# Substitutions in an antibody Fv against an antibiotic biosynthesis monooxygenase family protein

The target is an antibiotic biosynthesis monooxygenase family protein from Gammaproteobacteria, possibly one domain of it (residues unprefixed): MCILEMVTFTVKMGVTEEHLQALSQDFEKALKREVPGFIRRSLVKSIANNLWIELIWWDSMKSASLALEVVTKTREFDMYCSALLDGGGNDISYFQAISTV

Starting Fv (heavy chain H:, light chain L:, each numbered sequentially): VH: DVQLQESGPSLVKPSQTLSLTCSVTGDSDDDDYWSWIRKFPGNRLEYMGYVDGEDNTVYNPSLKSRISITRDTSKNQYYLDLNSVTTEDTATYYCANEDLDYWGQGTLVTVSA VL: DIVLTQSPATLSVTPGNSVSLSCRASQSISWGLHWYQQKSHESPRLLIKYAFFRMSGIPSRFRGRGRGTRFRLSINSVETEDFGMYFCQQGDPNSRTFGGGTKLEIK

Predicted starting complex, target first:
């Protein structure tokens, strides 16, 4: 059962797209290193506003749930989350993949 | 989705053993941690401990001499035994999953002579 | 042992106003602080995981902030359904502890 994790967030003033992309890529390296069951990841930005989305595919909900416990202890997660707007309204949600192309 | 339901006696006499059952249904994993938490009169929450899919347990040090958490995988049930209870053990007892995002409804246990 | 101190113990608010609840850890727990709501006659409900991740179905008026030892839960424009107990919680499965709670009540 393939699981999509969706995290919406905003970033601090002064954080460029290039900087955020670099933080996101380092975070991906930490996911690959630390968390079995990671499949792939995408970072997208809203066309209309300062809203960003991390989309992460997991092989199971168990893997997705364990990922937070593991990655929150990594330097890469700490650096990435320090660039996010404190109190900026961050949502996390999980979806079961029904159909993929 | 996981569903949890606590069951057991609502009244226990001092010095007896409090025994509760957590019945789990839905999408559960044998490797999951299953926790017991209690809420005292006055709204204080206390994490009591857990059992995992390999029968490893972790207990709150304040309870370690009196608590036992066990499981029966054939029934998908998890058990709390708390020995030598006193009136200070009067509380609402909850079971919960590994991430503490699914909780049972809770069962009030009163310890009274 | 890591002690979580919540303040205030009771917070009275008129619906429509905003509030901020505090949780302080006795030593750094990095991002590892979670917030729960418990209304009368209900089980605790996870609101926010790891300081700032709002769970699915939680209204956007709930926001978490902080890192290290000082954390806050804000509720913008409190609604009547928000009254009840709020708890912070820390620790992995091996050492979980709860704060003493904040009671949010109508003024």
């Amino acid at each position: 059962m393939c699981i999509l994790e969706m995290v919406t967030f905003t970033v601090k003033m002064g954080v460029t797209e290039e900087h955020l992309q670099a933080l996101s890529q380092d975070f991906e390296k930490a996911l690959k290193r630390e968390v079995p069951g990671f499949i792939r990841r995408s970072l997208v930005k809203s066309i209309a506003n300062n809203l960003w989305i991390e989309l992460i595919w997991w092989d199971s909900m168990k893997s997705a749930s364990l990922a937070l416990e593991v990655v929150t202890k990594t330097r890469e997660f700490d650096m990435y989350c320090s660039a996010l707007l404190d109190g900026g309204g961050n949502d996390i949600s999980y979806f079961q993949a029904i159909s993929t192309v | 989705d996981v569903q949890l339901q606590e069951s057991g006696p609502s009244l226990v006499k001092p010095s007896q053993t409090l025994s509760l059952t957590c019945s789990v249904t839905g999408d559960s994993d044998d490797d999951d941690y299953w926790s017991w938490i209690r809420k005292f009169p006055g709204n204080r929450l206390e994490y009591m401990g857990y059992v995992d899919g390999e029968d490893n347990t972790v207990y709150n040090p304040s309870l370690k001499s009196r608590i036992s958490i066990t499981r029966d995988t054939s029934k998908n049930q998890y058990y709390l035994d708390l020995n030598s209870v006193t009136t200070e053990d009067t509380a609402t007892y909850y079971c919960a999953n590994e991430d503490l995002d699914y909780w049972g409804q809770g069962t009030l246990v009163t310890v009274s002579a | 042992d890591i002690v979580l101190t919540q303040s205030p113990a009771t917070l009275s608010v008129t619906p429509g106003n905003s509030v901020s609840l505090s949780c302080r850890a006795s030593q750094s727990i990095s991002w590892g602080l979670h917030w729960y709501q418990q209304k009368s006659h209900e089980s605790p409900r996870l609101l926010i995981k790891y300081a700032f991740f709002r769970m699915s179905g939680i209204p956007s008026r709930f926001r978490g902030r902080g890192r290290g030892t000082r954390f806050r839960l804000s509720i913008n424009s409190v609604e009547t359904e928000d009254f009840g107990m709020y708890f912070c919680q820390q620790g992995d499965p091996n050492s979980r502890t709860f704060g003493g709670g904040t009671k949010l009540e109508i003024k």

All structures and binding effects here come from computation, not from experiment.

## Step 1: L:S30H + L:P93R

Problem: What does L:S30H + L:P93R do to the starting design?

Solution: Predicted affinity rises, making this the best design so far. In CDR-L3, L:Pro93 only grazes the target's Glu69, whereas L:Arg93 forms a salt bridge with it. L:His30, like the serine before it, makes little contact. Framework L:Lys49 also gains packing on Ile92 and a hydrogen bond to Tyr94. The new charge pair plausibly helps, though neither substitution is tested alone.

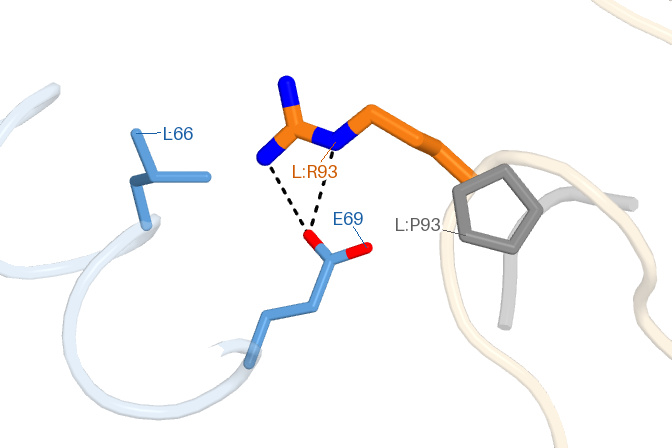
L:P93R with target Leu66 and Glu69, showing the old side chain in gray, the new one in orange and target residues in blue. Throughout, dashed lines are the polar contacts of just the one model drawn; the text counts only contacts that most of the models share.

## Step 2: H:D31T + L:F53W

Problem: How does H:D31T + L:F53W compare with the step 1 design?

Solution: Predicted affinity falls. In CDR-L2, L:Phe53 rests on hydrophobic Val7, Phe77 and Ile92. The larger tryptophan trades Phe77 for Asn90, suggesting a poorer fit. H:Thr31 also loses the aspartate's backbone hydrogen bond to Lys62, so either substitution could be responsible.

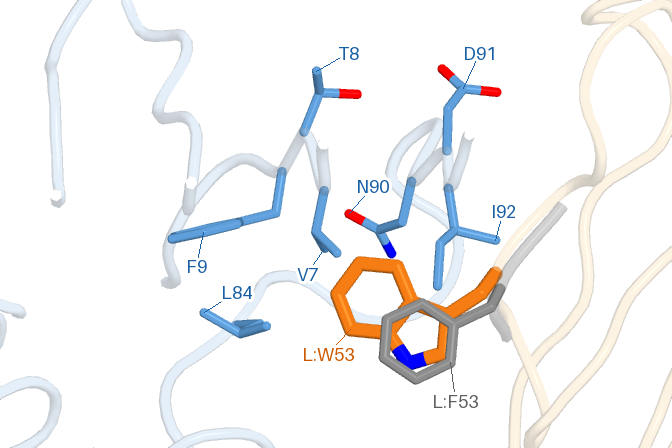
L:F53W with target residues including Val7, Asn90 and Ile92.

## Step 3: H:D99Q + L:M55I

Problem: What follows from H:D99Q + L:M55I?

Solution: Predicted binding is essentially unchanged, and the step 1 design stays. In CDR-H3, H:Gln99 keeps the aspartate's hydrogen bond to Ser65, so that bond apparently needs no charge. L:Ile55 only brushes Ile92, as methionine does. L:Lys49 loses its contacts with Ile92 and Tyr94 at no evident net cost.

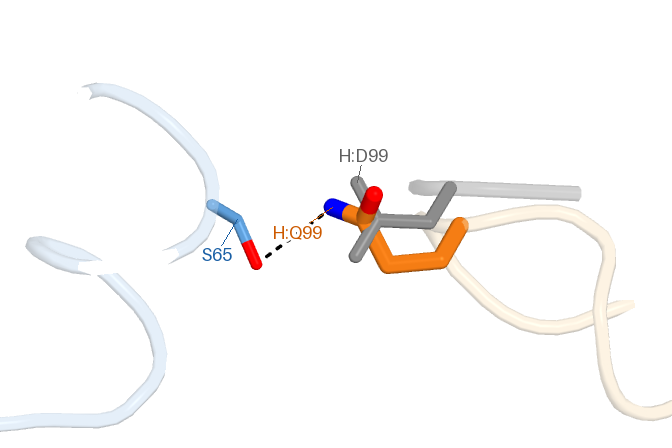
H:D99Q with target Ser65.

## Step 4: H:Y33D + L:F52S

Problem: Which way does H:Y33D + L:F52S move the prediction?

Solution: Predicted affinity decreases. In CDR-L2, L:Phe52 packs against Cys81 and Asn90, while serine offers only a hydrogen bond to Asn90, probably a poor exchange for the nonpolar surface. In CDR-H1, H:Asp33 hardly reaches Lys62, and neighboring H:Asp32 loses its salt bridge to that lysine.

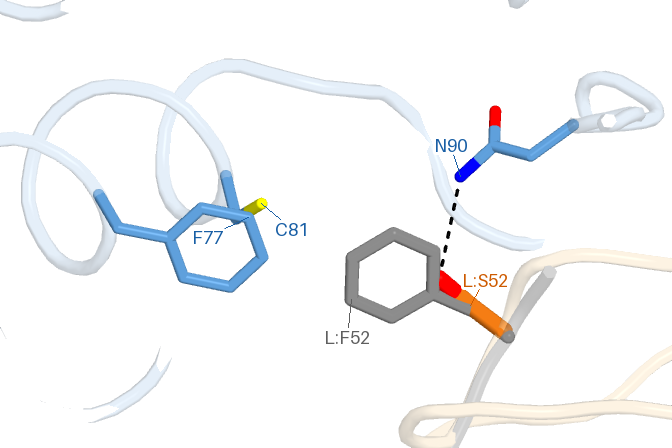
L:F52S with target Phe77, Cys81 and Asn90.

## Step 5: H:T57P + L:F52E

Problem: What happens with H:T57P + L:F52E?

Solution: Predicted affinity falls sharply. The variant cannot be placed reliably on the target, so there are no new contacts to read. Glutamate would bring a charge to the spot where L:Phe52 covers Cys81, near acidic Asp86. H:Thr57 has no stable target contact, but proline could distort CDR-H2.

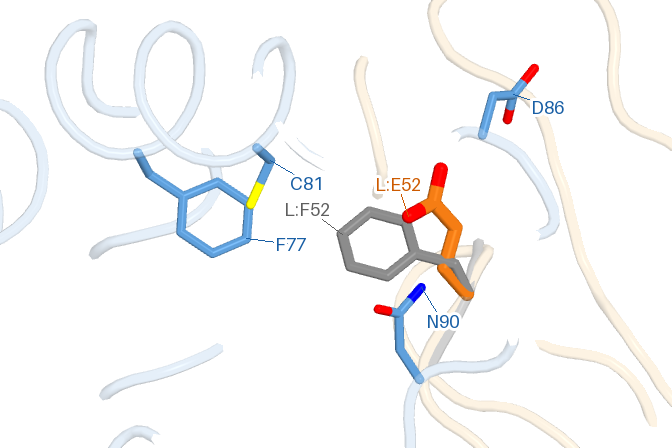
L:F52E laid onto the earlier design's pose, with target Phe77, Cys81, Asp86 and Asn90.

## Step 6: H:D99G + L:R54H

Problem: How does the design respond to H:D99G + L:R54H?

Solution: Predicted binding is greatly reduced. In CDR-L2, L:Arg54 pairs its backbone with Asn90 and Ile92 of a target strand and forms a salt bridge with Asp91 between them. Histidine, shorter and mostly neutral, holds only Asn90. H:Gly99 also gives up the Ser65 hydrogen bond, so two polar attachments suffer together.

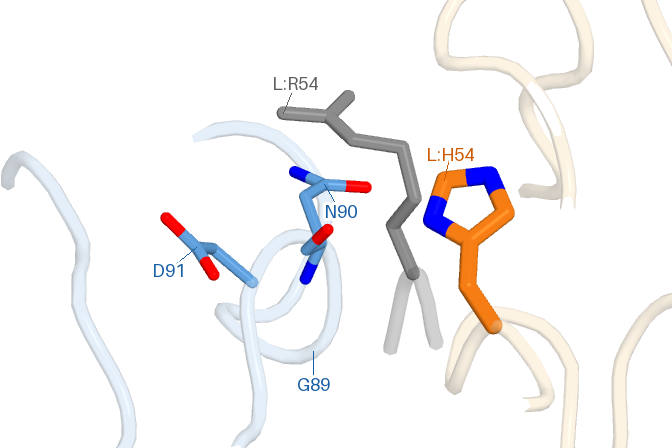
L:R54H with target Gly89, Asn90 and Asp91.

## Step 7: H:E98L + L:R93L

Problem: What is the effect of H:E98L + L:R93L?

Solution: Predicted affinity holds about level, so neither substitution is kept. The salt bridges from H:Glu98 to Lys62 and from L:Arg93 to Glu69 both vanish. Instead, H:Leu98 packs on Ser65 and Leu66, while L:Leu93 lies against Glu69 and hydrogen-bonds to it through the backbone. Packing seems able to replace charge pairs along this helix.

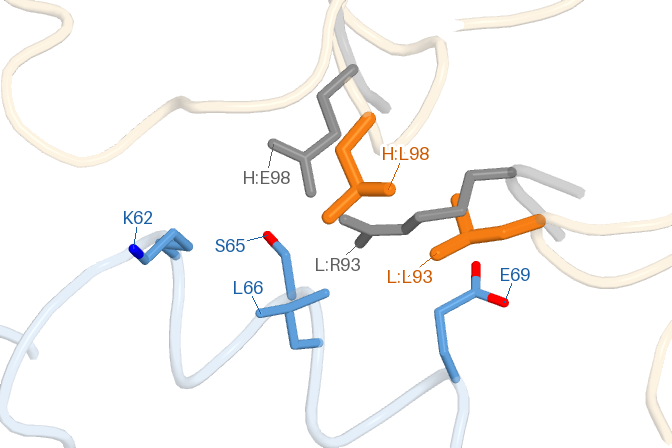
L:R93L and H:E98L with target Lys62, Ser65, Leu66 and Glu69.

## Step 8: L:K49R + L:R54M

Problem: How does L:K49R + L:R54M fare?

Solution: The pair is computed to be strongly unfavorable. L:Met54 merely rests on Asn90, without the backbone pairing or the Asp91 salt bridge. L:Arg49 keeps a positive charge but bonds to Ser65, abandoning the lysine's contacts with Leu68, Ile92 and Tyr94. Both changes loosen the hold on the target strand, a likely cause.

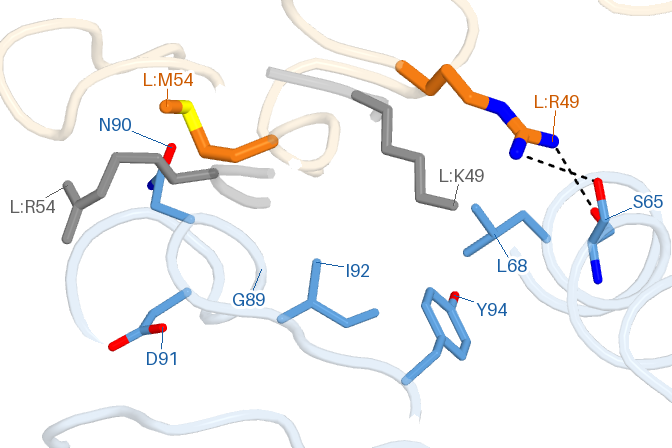
L:R54M and L:K49R with target residues including Ser65, Asp91, Ile92 and Tyr94.

## Step 9: L:Y50D + L:F53W

Problem: What comes of L:Y50D + L:F53W, both in CDR-L2?

Solution: Predicted affinity decreases steeply, and no dependable binding arrangement emerges. L:Tyr50 normally packs on Leu68 and Thr72 and hydrogen-bonds to the Glu69 backbone. Aspartate would remove the ring and put a negative charge near that glutamate. This may compound any misfit of the tryptophan seen in step 2.

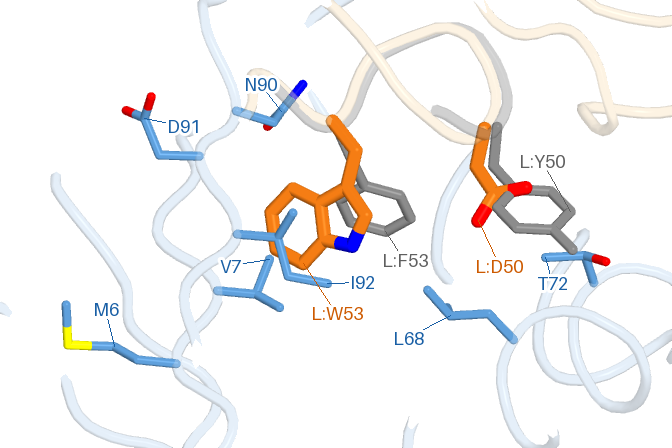
L:F53W and L:Y50D laid onto the earlier design's pose, with target residues including Val7, Leu68, Thr72 and Ile92.

## Step 10: L:F53R + L:R54K

Problem: Where does L:F53R + L:R54K take the design?

Solution: Predicted binding is severely reduced, with the antibody's placement uncertain. Arginine at L:53 would push a charge among Val7, Phe77 and Ile92, which is usually costly. Lysine keeps the charge at L:54, but whether it could hold Asp91 remains open.

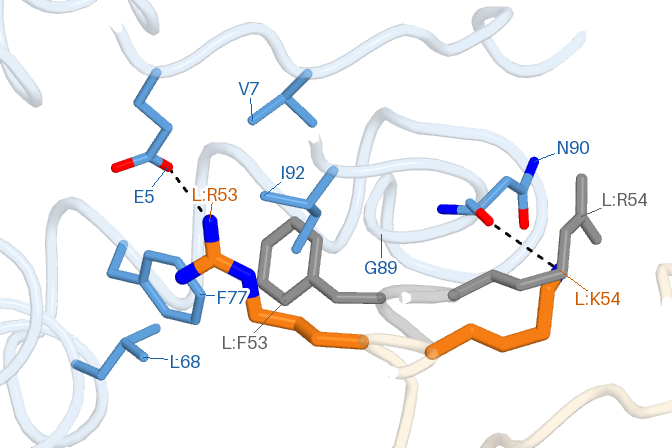
L:F53R and L:R54K with target residues including Val7, Phe77, Asn90 and Ile92.

## Step 11: H:D32N + L:F53M

Problem: What does H:D32N + L:F53M yield?

Solution: Predicted affinity barely moves, and the step 1 design remains the best design so far. Flexible, nonpolar L:Met53 keeps Phe77 and Ile92 and exchanges Val7 for Leu68. H:Asn32 loses the salt bridge to Lys62, which suggests that this bridge is dispensable.

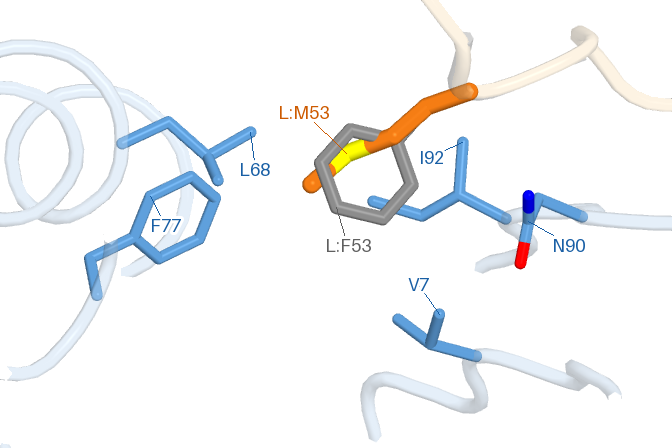
L:F53M with target Val7, Leu68, Phe77, Asn90 and Ile92.

## Step 12: L:Y50A + L:R54H

Problem: How does L:Y50A + L:R54H perform?

Solution: Predicted affinity drops by a wide margin. L:Ala50 is too small to do more than graze Leu68 and Thr72. This time L:His54 keeps the backbone pairing with Asn90 and Ile92, but it loses Asp91. Backbone pairing evidently cannot make up for both missing side chains.

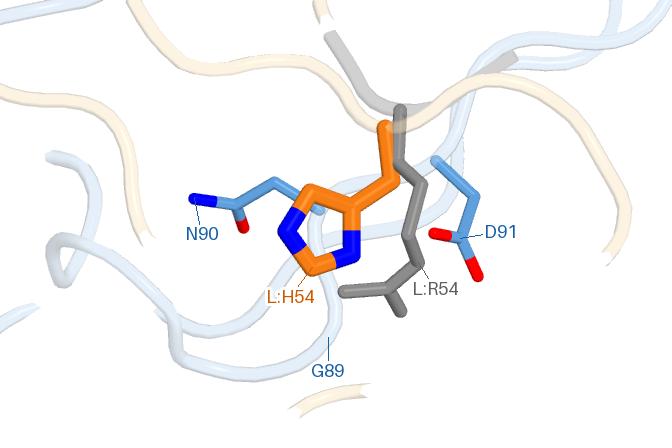
L:R54H with target Gly89, Asn90 and Asp91.

## Step 13: L:F52L + L:F53M

Problem: What results from L:F52L + L:F53M?

Solution: This combination is computed to be highly unfavorable. L:Leu52 leaves Cys81 for Gly87 and pairs its backbone with Asn90. L:Met53 keeps Phe77 and Ile92 but not Val7, and L:Lys49 lets go of Ile92 and Tyr94. Since methionine is tolerated beside L:Phe52 in step 11, removing both adjacent rings may be the difficulty.

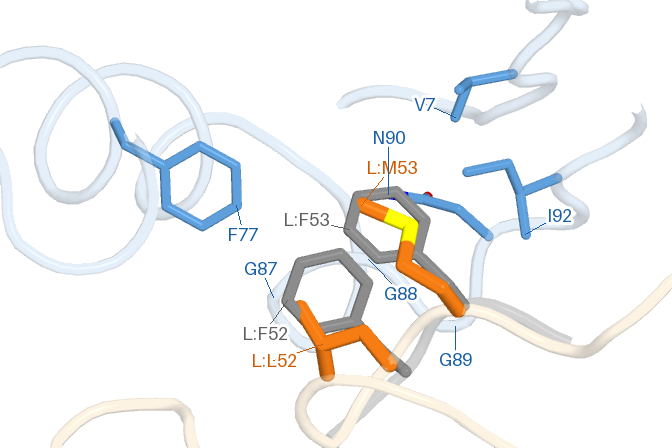
L:F53M and L:F52L with target residues including Val7, Phe77, Gly87 and Ile92.

## Step 14: H:Y33D + L:F52L

Problem: What does H:Y33D + L:F52L do?

Solution: Predicted affinity increases, and this becomes the best design so far. H:Asp33, replacing a tyrosine without stable contact, takes over the Lys62 salt bridge from H:Asp32. L:Leu52 packs on Leu84, and L:Phe53 gains Cys81, Leu84 and Asn90 while losing Phe77. Step 4 differs only in having serine at L:52, so leucine is preferred to serine here, probably for its nonpolar bulk.

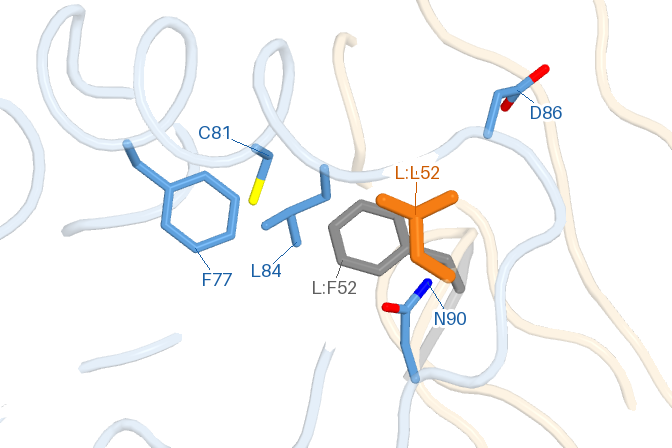
L:F52L with target Phe77, Cys81, Leu84, Asp86 and Asn90.

## Step 15: H:E98L + L:W31Y

Problem: How does H:E98L + L:W31Y compare with the step 14 design?

Solution: Predicted binding is improved, and both substitutions carry forward. In CDR-L1, L:Tyr31 preserves the tryptophan's packing on Phe77 and Cys81 and its hydrogen bond to Asp78, and now packs on Asp78 rather than Ser82. L:Lys49 and L:Tyr50 gain contacts too. H:Leu98 has no lasting target contact, but removes a barely engaged charge from an acidic region. The contacts do not settle which change matters more.

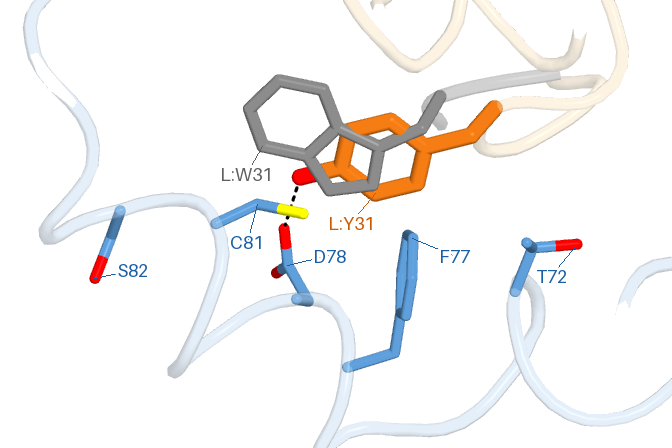
L:W31Y with target Thr72, Phe77, Asp78, Cys81 and Ser82.

## Step 16: L:Y50R + L:L52W

Problem: What does L:Y50R + L:L52W do to the step 15 design?

Solution: Predicted affinity falls a long way. L:Arg50 still lies on Leu68 and Glu69 and bonds to Thr72, but lacks the tyrosine's hydrogen bond to the Glu69 backbone. L:Trp52 touches Leu84 in place of leucine's Cys81 packing and backbone bond to Asn90. L:Lys49 also loses Ile92 and its Tyr94 bond, suggesting that the loop sits less well.

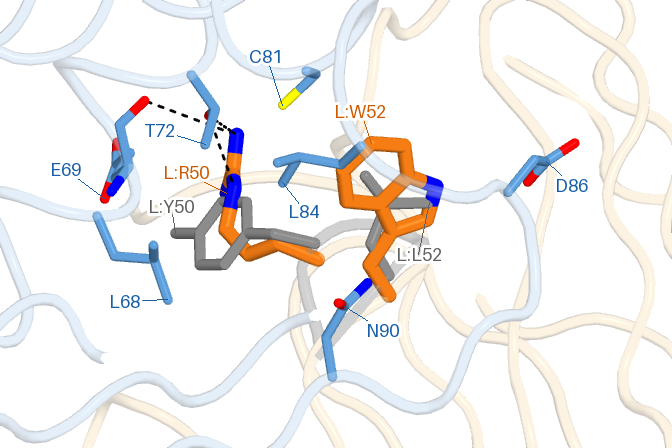
L:Y50R and L:L52W with target residues including Leu68, Glu69, Thr72, Cys81 and Leu84.

## Step 17: L:K49F + L:R54H

Problem: What is the outcome of L:K49F + L:R54H?

Solution: Predicted binding is reduced. L:Phe49 packs on Leu68 and Ile92 but cannot supply lysine's hydrogen bond to Tyr94. L:His54 keeps the backbone pairing, with a hydrogen bond to Asp91 replacing the salt bridge. L:Tyr31 and L:Tyr50 each lose a hydrogen bond as well, so the cost may be spread over several polar contacts.

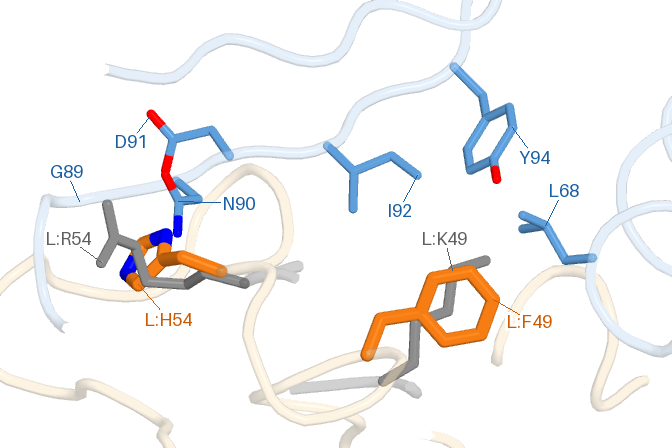
L:R54H and L:K49F with target residues including Leu68, Asp91, Ile92 and Tyr94.

## The final design

The best design overall comes from step 15 and carries H:Y33D + H:E98L + L:S30H + L:W31Y + L:F52L + L:P93R. Its predicted affinity is far higher than the starting design's, and its interface is modelled with confidence.

Final sequence: VH: DVQLQESGPSLVKPSQTLSLTCSVTGDSDDDDDWSWIRKFPGNRLEYMGYVDGEDNTVYNPSLKSRISITRDTSKNQYYLDLNSVTTEDTATYYCANLDLDYWGQGTLVTVSA VL: DIVLTQSPATLSVTPGNSVSLSCRASQSIHYGLHWYQQKSHESPRLLIKYALFRMSGIPSRFRGRGRGTRFRLSINSVETEDFGMYFCQQGDRNSRTFGGGTKLEIK

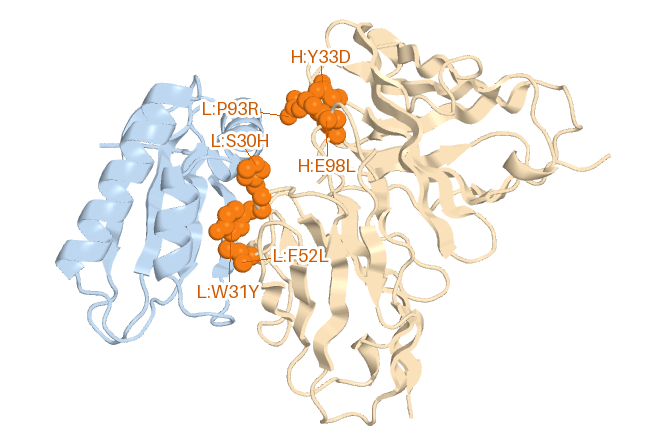
The whole final complex, with the target pale blue, the binder pale orange and side chains that differ from the start as orange spheres.

## What this target wants from a binder

The predictions favor an interface carried by the light chain, especially around CDR-L2. Because the substitutions come in pairs, most preferences at single positions are inferences.

The core is arginine at L:54, pairing with the Asn90–Ile92 backbone and bridging to Asp91, and tyrosine at L:50, covering Leu68, Glu69 and Thr72. Every variant replacing either has lower predicted affinity. Lysine at L:49 adds packing and a hydrogen bond to Tyr94.

The patch of Val7, Phe77, Cys81 and Ile92 favors moderately sized nonpolar side chains: phenylalanine at L:53 and leucine at L:52, with tyrosine at L:31 also bonding to Asp78. The predictions argue against charge or tryptophan at L:52 and L:53, serine at L:52, and removing both rings together.

Around this core, L:Arg65, L:Arg67 and L:Arg93 meet acidic Asp86, Asp78 and Glu69. The first two are untested, and the third appears replaceable when packing compensates. The heavy chain contributes less: the predictions favor keeping a hydrogen-bonding side chain at H:99 for Ser65, while a salt bridge to Lys62 appears optional.